Client: An arginine on a helix, with leucine and isoleucine close by, marks this site on the large ribosomal subunit protein uL18c from Gracilaria tenuistipitata var. liui.

The target sequence is: MKKKIRGTKNRPRLCVFRSNKHIYAQIIDDTNNKIIATSSTLVILSEQNKKISNDCHAAHKIGQNIAQKSKALGIKKVIFDRQNKIYHGRIKALAEAVREEGIEF

The starting nanobody is: EVQLLESGGGEVQPGGSLRLSCAASGFTLSNYVMSWYRQAPGKQREWVSVIFLLDYAEYAESVKGRFTISRDNAKNTLYLQMSSLRAEDTAVYYCAKKELGDLDSDDDDFDYWGQGTLVTVKP

This is the structural model for those sequences.
């Protein structure tokens, strides 16, 4: 198994994916093999309104949330692991929200 | 073929403890996001806990501090350690393998589910 995008403590990897209509984002320090922060519609929706959303608005919220958690941990830069995927739709919305919060990549 | 078999359910007094097991076959459990759900009689299935790659865990607020999700990669088994059990924890508990998809994919892979194990907390 080969993973060539590798995050560090000071510039961790932002990994995003979907499972069963929920959106997940993770901040990963690959050098210590550790997840530093997560955000997902699974957790957020379980604490609020039960409406399910997997559209660009939900992706934007997840981007905002993971960026806010990253900033709270002193992280200024990430490596966005999009694996050559086209920059549009939900990935674009999430990425733009992360940048709007001040995280570089 | 993917199979999930829950066990460890039973009857317990309030304040008691149980450990649920979910034996997985047909895939390497440590490579996937795994979760527990429960369904009380007459209610919708609700999320309980999730364990991500690298064993990072999250919990529903109603069980935080009382339940612990874990896994044993050598046995390919997921666990839910339940403590300080309450009557409202009575439910059939299901483990689920979360199918991972591309964020922009419209393919809806269903999670794989076990048949469940019943936990009854006596009033």
């Amino acid at each position: 198994m080969k993973k060539k995008i590798r995050g560090t403590k000071n510039r961790p990897r932002l990994c995003v994916f979907r499972s069963n209509k929920h959106i997940y984002a993770q901040i990963i320090d690959d050098t210590n093999n550790k997840i530093i922060a997560t955000s997902s519609t699974l957790v957020i929706l379980s604490e609020q309104n039960k409406k399910i959303s997997n559209d660009c608005h939900a992706a934007h919220k997840i981007g905002q949330n993971i960026a806010q958690k990253s900033k709270a941990l002193g992280i200024k830069k990430v490596i966005f692991d999009r694996q050559n995927k086209i920059y549009h739709g939900r990935i674009k919305a999430l990425a733009e929200a992360v940048r709007e919060e001040g995280i570089e990549f | 073929e993917v199979q999930l078999l829950e066990s460890g359910g039973g009857e317990v007094q309030p304040g008691g403890s149980l450990r649920l097991s979910c034996a997985a076959s047909g895939f390497t459990l440590s490579n996937y996001v795994m979760s527990w759900y429960r369904q009380a009689p007459g209610k919708q299935r609700e999320w309980v806990s999730v364990i991500f790659l690298l064993d990072y865990a999250e919990y529903a607020e109603s069980v935080k501090g009382r339940f612990t999700i874990s896994r044993d990669n050598a046995k390919n088994t997921l666990y839910l350690q339940m403590s300080s059990l309450r009557a409202e924890d009575t439910a059939v508990y299901y483990c689920a393998k979360k199918e991972l998809g591309d964020l922009d994919s419209d393919d809806d892979d269903f999670d794989y589910w076990g048949q469940g194990t019943l936990v009854t907390v006596k009033p």

Consultant: Every structure and binding effect here comes from computation rather than measurement. Numbering runs sequentially along each chain, not by an antibody scheme. The starting nanobody has no reliable placement on the target.

Client: What happens with histidine in place of Tyr56 in the binder's CDR2, plus glutamine in place of Ser105 in CDR3?

Consultant: Predicted binding is essentially unchanged. Neither version docks convincingly, so there are no contacts to compare, and the starting design remains the current lead.

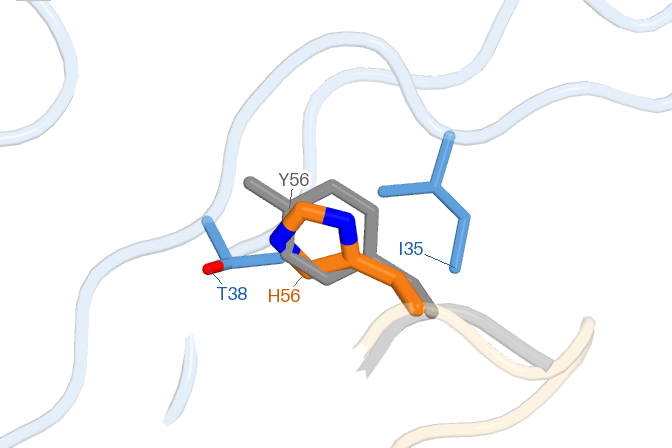
Histidine in place of Tyr56 near target Ile35 and Thr38, with the old side chain gray, the new one orange and target residues blue. Here and below, any dashes link polar atoms that lie close in one sampled model; the discussion ignores those that don't recur across predictions.

Client: And histidine in place of Tyr56 alone?

Consultant: Expected affinity stays about level. The binder's position is still uncertain, and the mutation is not kept.

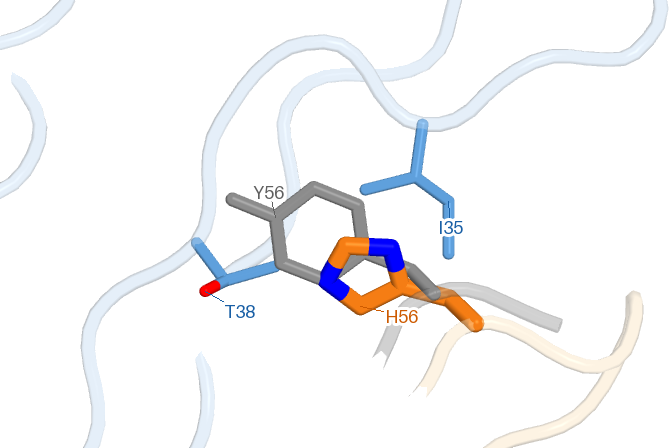
Histidine in place of Tyr56, beside target Ile35 and Thr38.

Client: What about isoleucine in place of Leu103, in CDR3?

Consultant: That is predicted to improve binding, and this candidate becomes the current lead. A defined complex emerges, with Ile103 nestled against target Val16, Phe17, Ile23, Arg90 and Ile91, and its backbone hydrogen-bonded to Arg90. Isoleucine branches closer to the backbone than leucine, a shape that may suit this largely hydrophobic pocket.

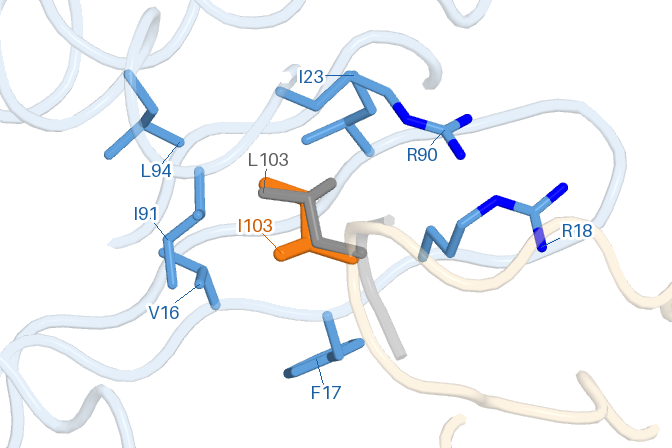
Isoleucine in place of Leu103, among target Val16, Phe17, Ile23, Arg90 and Ile91.

Client: How about aspartate in place of Ile103, with tyrosine in place of Ser105?

Consultant: The pair is expected to reduce affinity sharply. In the current lead, Ile103 occupies the pocket and Ser105 makes backbone hydrogen bonds to target Arg18 and Arg90; this candidate has no dependable placement. Burying a charge is plausibly costly, but the tyrosine may share the blame.

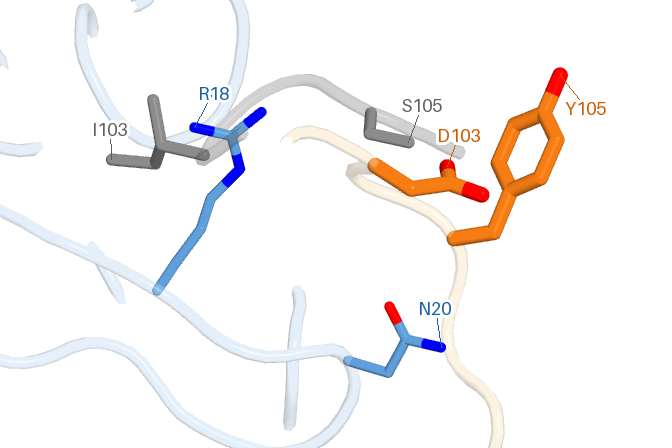
Aspartate in place of Ile103 and tyrosine in place of Ser105, with target Arg18 and Asn20, the old binder overlaid on the new pose.

Client: What does histidine in place of Tyr56 do now that Ile103 is present?

Consultant: It makes little difference to predicted binding, so tyrosine stays. Either ring lies against target Ile35 and Thr38, and histidine adds a hydrogen bond to Thr38. Elsewhere, binder Asp111 gains a hydrogen bond to target Ser19, while binder Val33 leaves target Phe17 and binder Asp102 loses its salt bridge to target Lys85. These changes may cancel out.

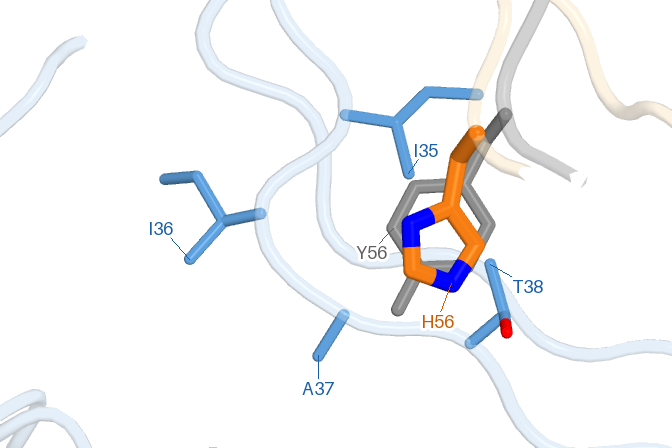
Histidine in place of Tyr56, along target Ile35 through Thr38.

Client: And isoleucine in place of Asp104, in CDR3?

Consultant: This is predicted to destabilize the complex. Asp104 forms a salt bridge with target Arg90 and hydrogen-bonds to the backbone of Arg90 and Ile91. An isoleucine side chain can do neither, which may explain why the docking becomes uncertain.

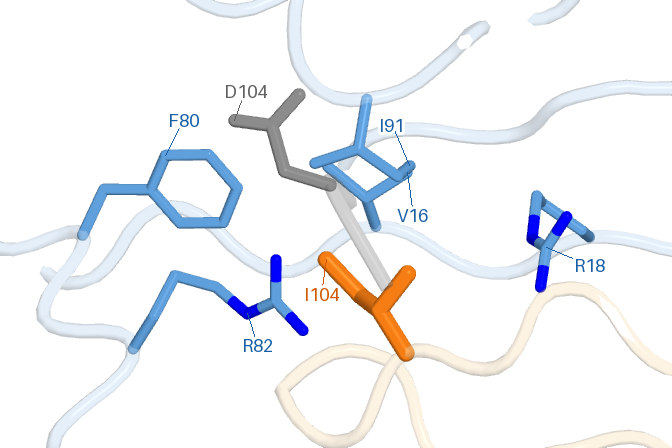
Isoleucine in place of Asp104, with target Val16, Arg18 and Ile91, the old binder overlaid on the new pose.

Client: How does phenylalanine in place of Ile103 fare?

Consultant: It gives a poorer predicted binder. Isoleucine's pocket contacts give way to no trustworthy arrangement. The ring is hydrophobic, but perhaps too bulky for the space.

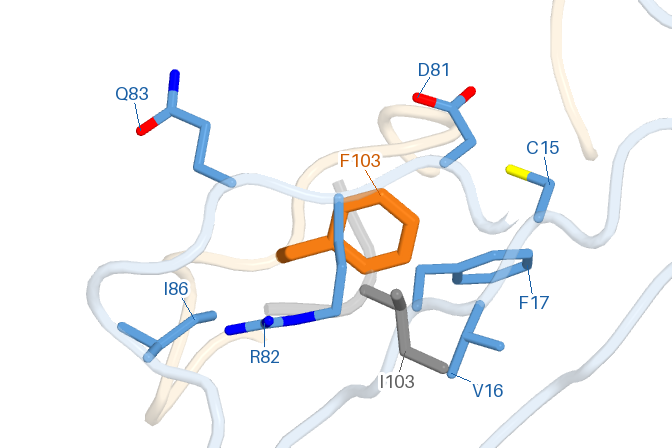
Phenylalanine in place of Ile103, with target Val16, Phe17 and Ile86, the old binder overlaid on the new pose.

Client: Suppose histidine in place of Tyr56 comes with glutamine in place of Leu100, in CDR3?

Consultant: That probably diminishes predicted binding. The current lead rests Tyr56 on target Ile35 and Thr38, and Leu100 on target Phe17, whereas this candidate cannot be placed securely. Since the histidine alone is about neutral, suspicion falls on glutamine, whose amide may cover Phe17 less well.

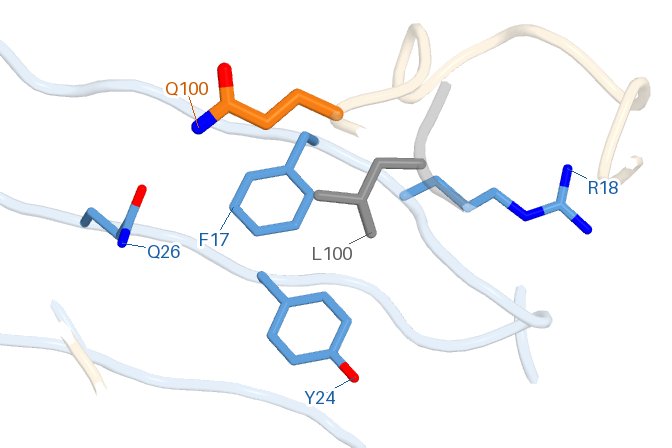
Glutamine in place of Leu100, near target Phe17, Arg18, Tyr24 and Gln26.

Client: What about isoleucine in place of Leu53 and phenylalanine in place of Leu54, both in CDR2?

Consultant: Together they are expected to enhance affinity, and both join the current lead. Leu53 only grazes target Gln26 and Ile35, whereas Ile53 sits against Ile35. Phe54 keeps leucine's contacts with target Asn33 and Lys34 but gives up Ile35. Elsewhere, binder Val33, Val50 and Asp102 lose their respective contacts with target Phe17, Leu42 and Lys85. A better fit along the strand may outweigh those losses, though neither mutation can be credited alone.

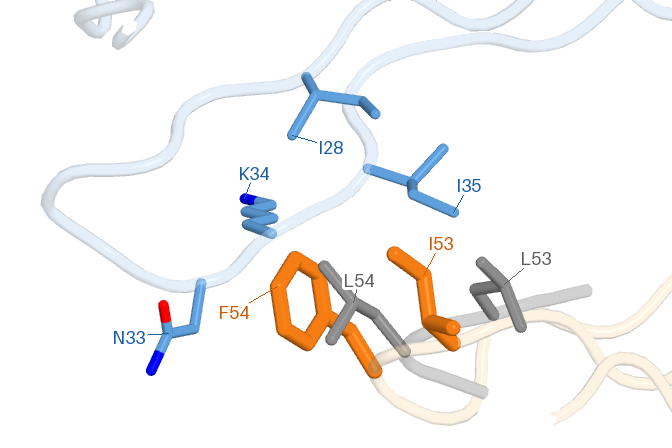
Isoleucine in place of Leu53 and phenylalanine in place of Leu54, by target Ile28, Asn33, Lys34 and Ile35.

Client: On that background, what does leucine in place of Ile103 do?

Consultant: The reversal is predicted to impair binding. Leucine keeps most pocket contacts but misses target Phe17, and binder Glu99 loses its backbone hydrogen bond to target Ser19. The contacts with target Leu42 and Lys85 return, and binder Lys98 reaches Ser19, apparently without compensating. Side-chain shape seems to matter even at equal size.

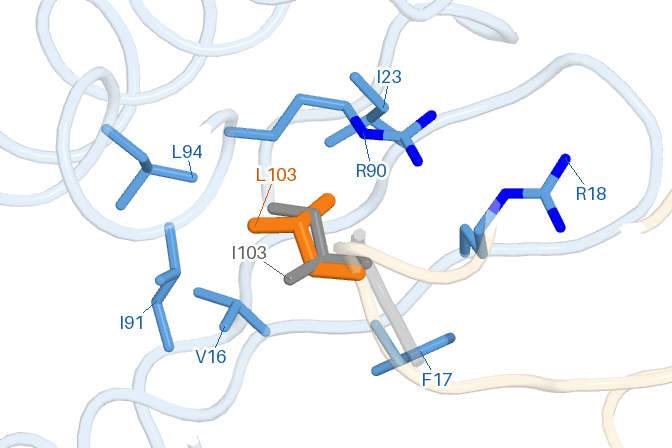
Leucine in place of Ile103, among target Val16, Phe17, Ile23, Arg90 and Ile91.

Client: And histidine in place of Glu58, in CDR2?

Consultant: Expected affinity drops steeply. Glu58 hydrogen-bonds to target Thr38 and leans on Val43; with histidine, no clear binding mode remains. The ring may be unable to reproduce glutamate's reach and bonding geometry.

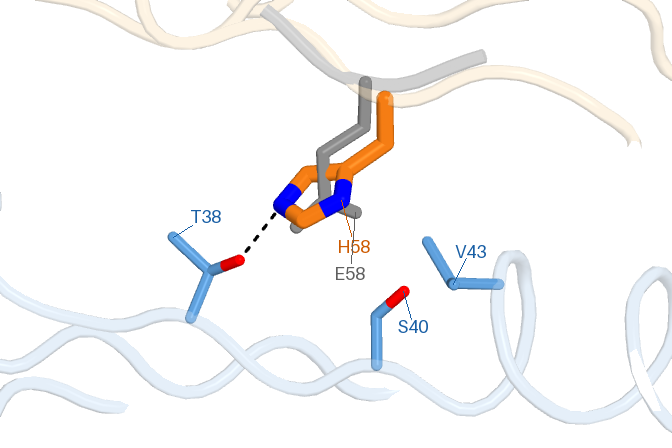
Histidine in place of Glu58, near target Thr38, Ser40 and Val43.

Client: What comes of glutamate in place of both Asp104 and Asp111, in CDR3?

Consultant: This candidate is a poorer predicted binder. Glu104 retains the hydrogen bonds to target Arg90 and Ile91 but loses the Arg90 salt bridge. Glu111 hydrogen-bonds to target Asn20, which Asp111 only brushes, and packing is added at target Ser19, Ala37 and Leu42. The lost salt bridge may outweigh these gains, although the two mutations are not separated.

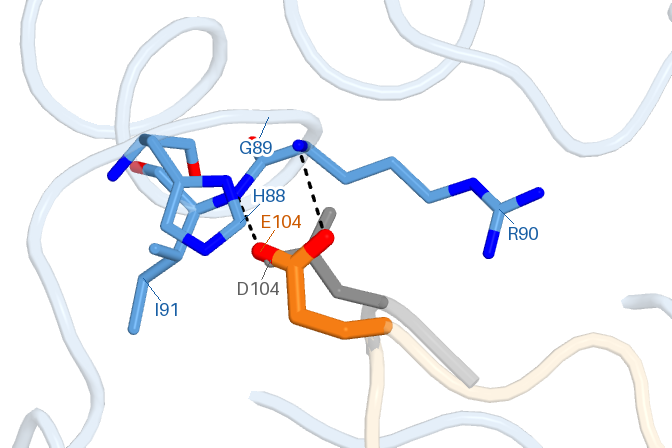
Glutamate in place of Asp104, beside target His88, Gly89, Arg90 and Ile91.

Client: How about tyrosine in place of Ile103?

Consultant: It is predicted to destabilize the complex severely. The pocket contacts can no longer be assigned, because the whole placement is doubtful. As with phenylalanine, bulk is a likely problem, and the hydroxyl may add a cost of burial.

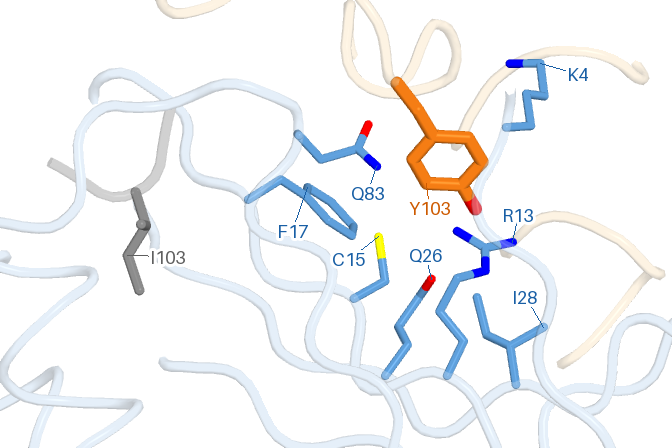
Tyrosine in place of Ile103, with target Cys15, Phe17 and Gln26, the old binder overlaid on the new pose.

Client: And tryptophan in place of Asp106, in CDR3?

Consultant: That mutation is expected to reduce affinity. It trades a salt bridge with target Arg90 for a glancing contact with Arg18. Binder Asp104 and Ser105 also lose backbone hydrogen bonds to Arg90, and Ile103 slips off target Phe17. Other binder residues gain contacts with Phe17, Arg18 and Leu42, but these seem not to repay the loosened hold on Arg90.

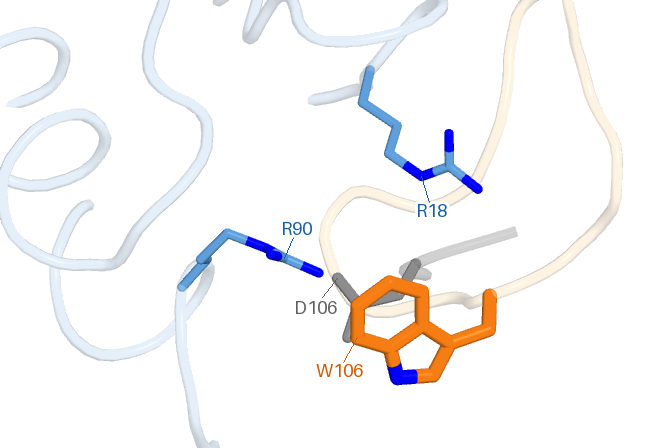
Tryptophan in place of Asp106, near target Arg18 and Arg90.

Client: What about lysine in place of Leu100?

Consultant: Lysine is predicted to boost binding and enters the current lead. Like leucine, it lies against target Phe17, while binder Val50 regains target Leu42 and binder Asp111 hydrogen-bonds to target Ser19. Its long hydrocarbon stem may preserve packing that glutamine cannot, though the local contacts alone do not explain the gain.

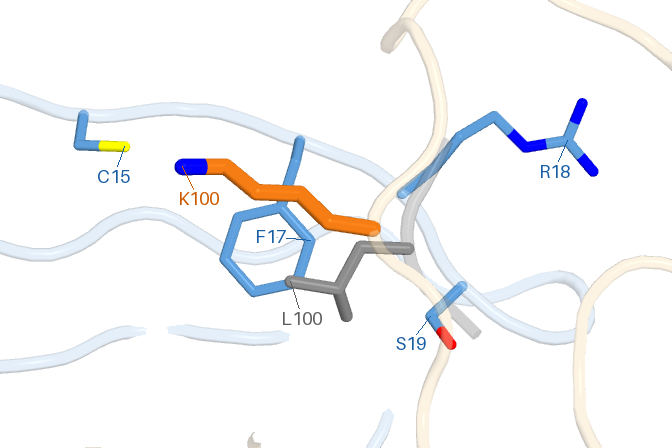
Lysine in place of Leu100, near target Cys15, Phe17, Arg18 and Ser19.

Client: What happens with tyrosine in place of both Glu99 and Asp111, in CDR3?

Consultant: The result is a far poorer predicted binder. Glu99, through its backbone, and Asp111 both hydrogen-bond to target Ser19, and Asp111 also touches Asn20. With the tyrosines, no credible docking survives. Large rings may crowd this polar patch, but either mutation could be responsible.

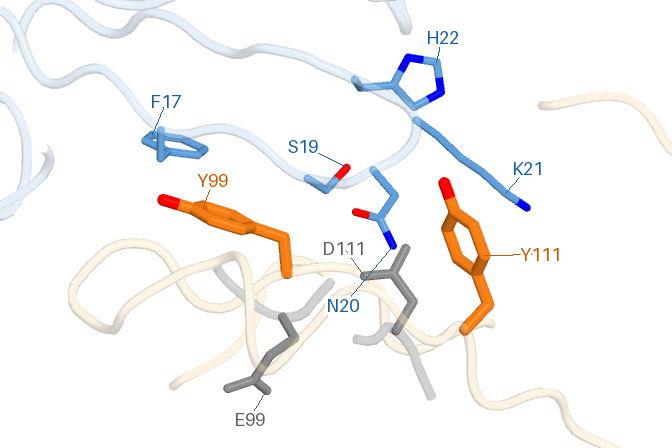
Tyrosine in place of Glu99 and Asp111, around target Phe17, Ser19, Asn20 and Lys21.

Client: And arginine in place of Asp106?

Consultant: It is predicted to impair binding greatly. In the current lead, Asp106 merely skims target Arg18, so direct contacts do not explain why this candidate lacks a settled position. A positive charge near target Arg18 and Arg90 may be repelled.

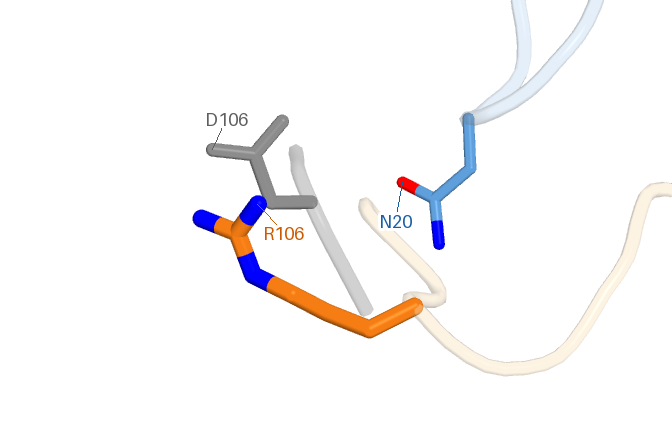
Arginine in place of Asp106, with target Asn20, the old binder overlaid on the new pose.

Client: Which design comes out best overall?

Consultant: The one carrying Ile53, Phe54, Lys100 and Ile103. It is a far better predicted binder than the start, with moderate confidence in its modelled interface.

Its sequence is: EVQLLESGGGEVQPGGSLRLSCAASGFTLSNYVMSWYRQAPGKQREWVSVIFIFDYAEYAESVKGRFTISRDNAKNTLYLQMSSLRAEDTAVYYCAKKEKGDIDSDDDDFDYWGQGTLVTVKP

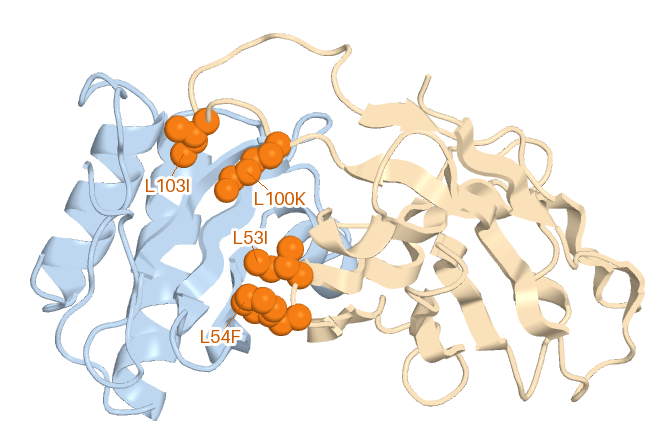
The whole final complex, with the target pale blue, the binder pale orange and side chains that differ from the start as orange spheres.

Client: So what does this target want from a binder?

Consultant: The predictions favor a CDR3 anchored by isoleucine at 103, in the pocket formed by target Val16, Phe17, Ile23, Arg90 and Ile91. Beside it, they favor aspartate at 104 to pair with Arg90, aspartate at 106, and lysine at 100 against Phe17. Binder Ser105 supplies backbone hydrogen bonds to target Arg18 and Arg90, binder Asp108 pairs with Arg18, and binder Glu99 and Asp111 bond to target Ser19.

In CDR2, they favor Ile53 and Phe54 together along target Asn33 to Ile35, tyrosine or histidine at 56, and glutamate at 58 for target Thr38. The binder's framework Trp47 covers target Leu42, Val43 and Ser46.

They disfavor aromatic rings or leucine at 103, isoleucine at 104, tryptophan or arginine at 106, histidine at 58, and paired tyrosines at 99 and 111. Extra contacts elsewhere do not appear to make up for a poorer pocket fit or a weaker predicted grip on Arg90.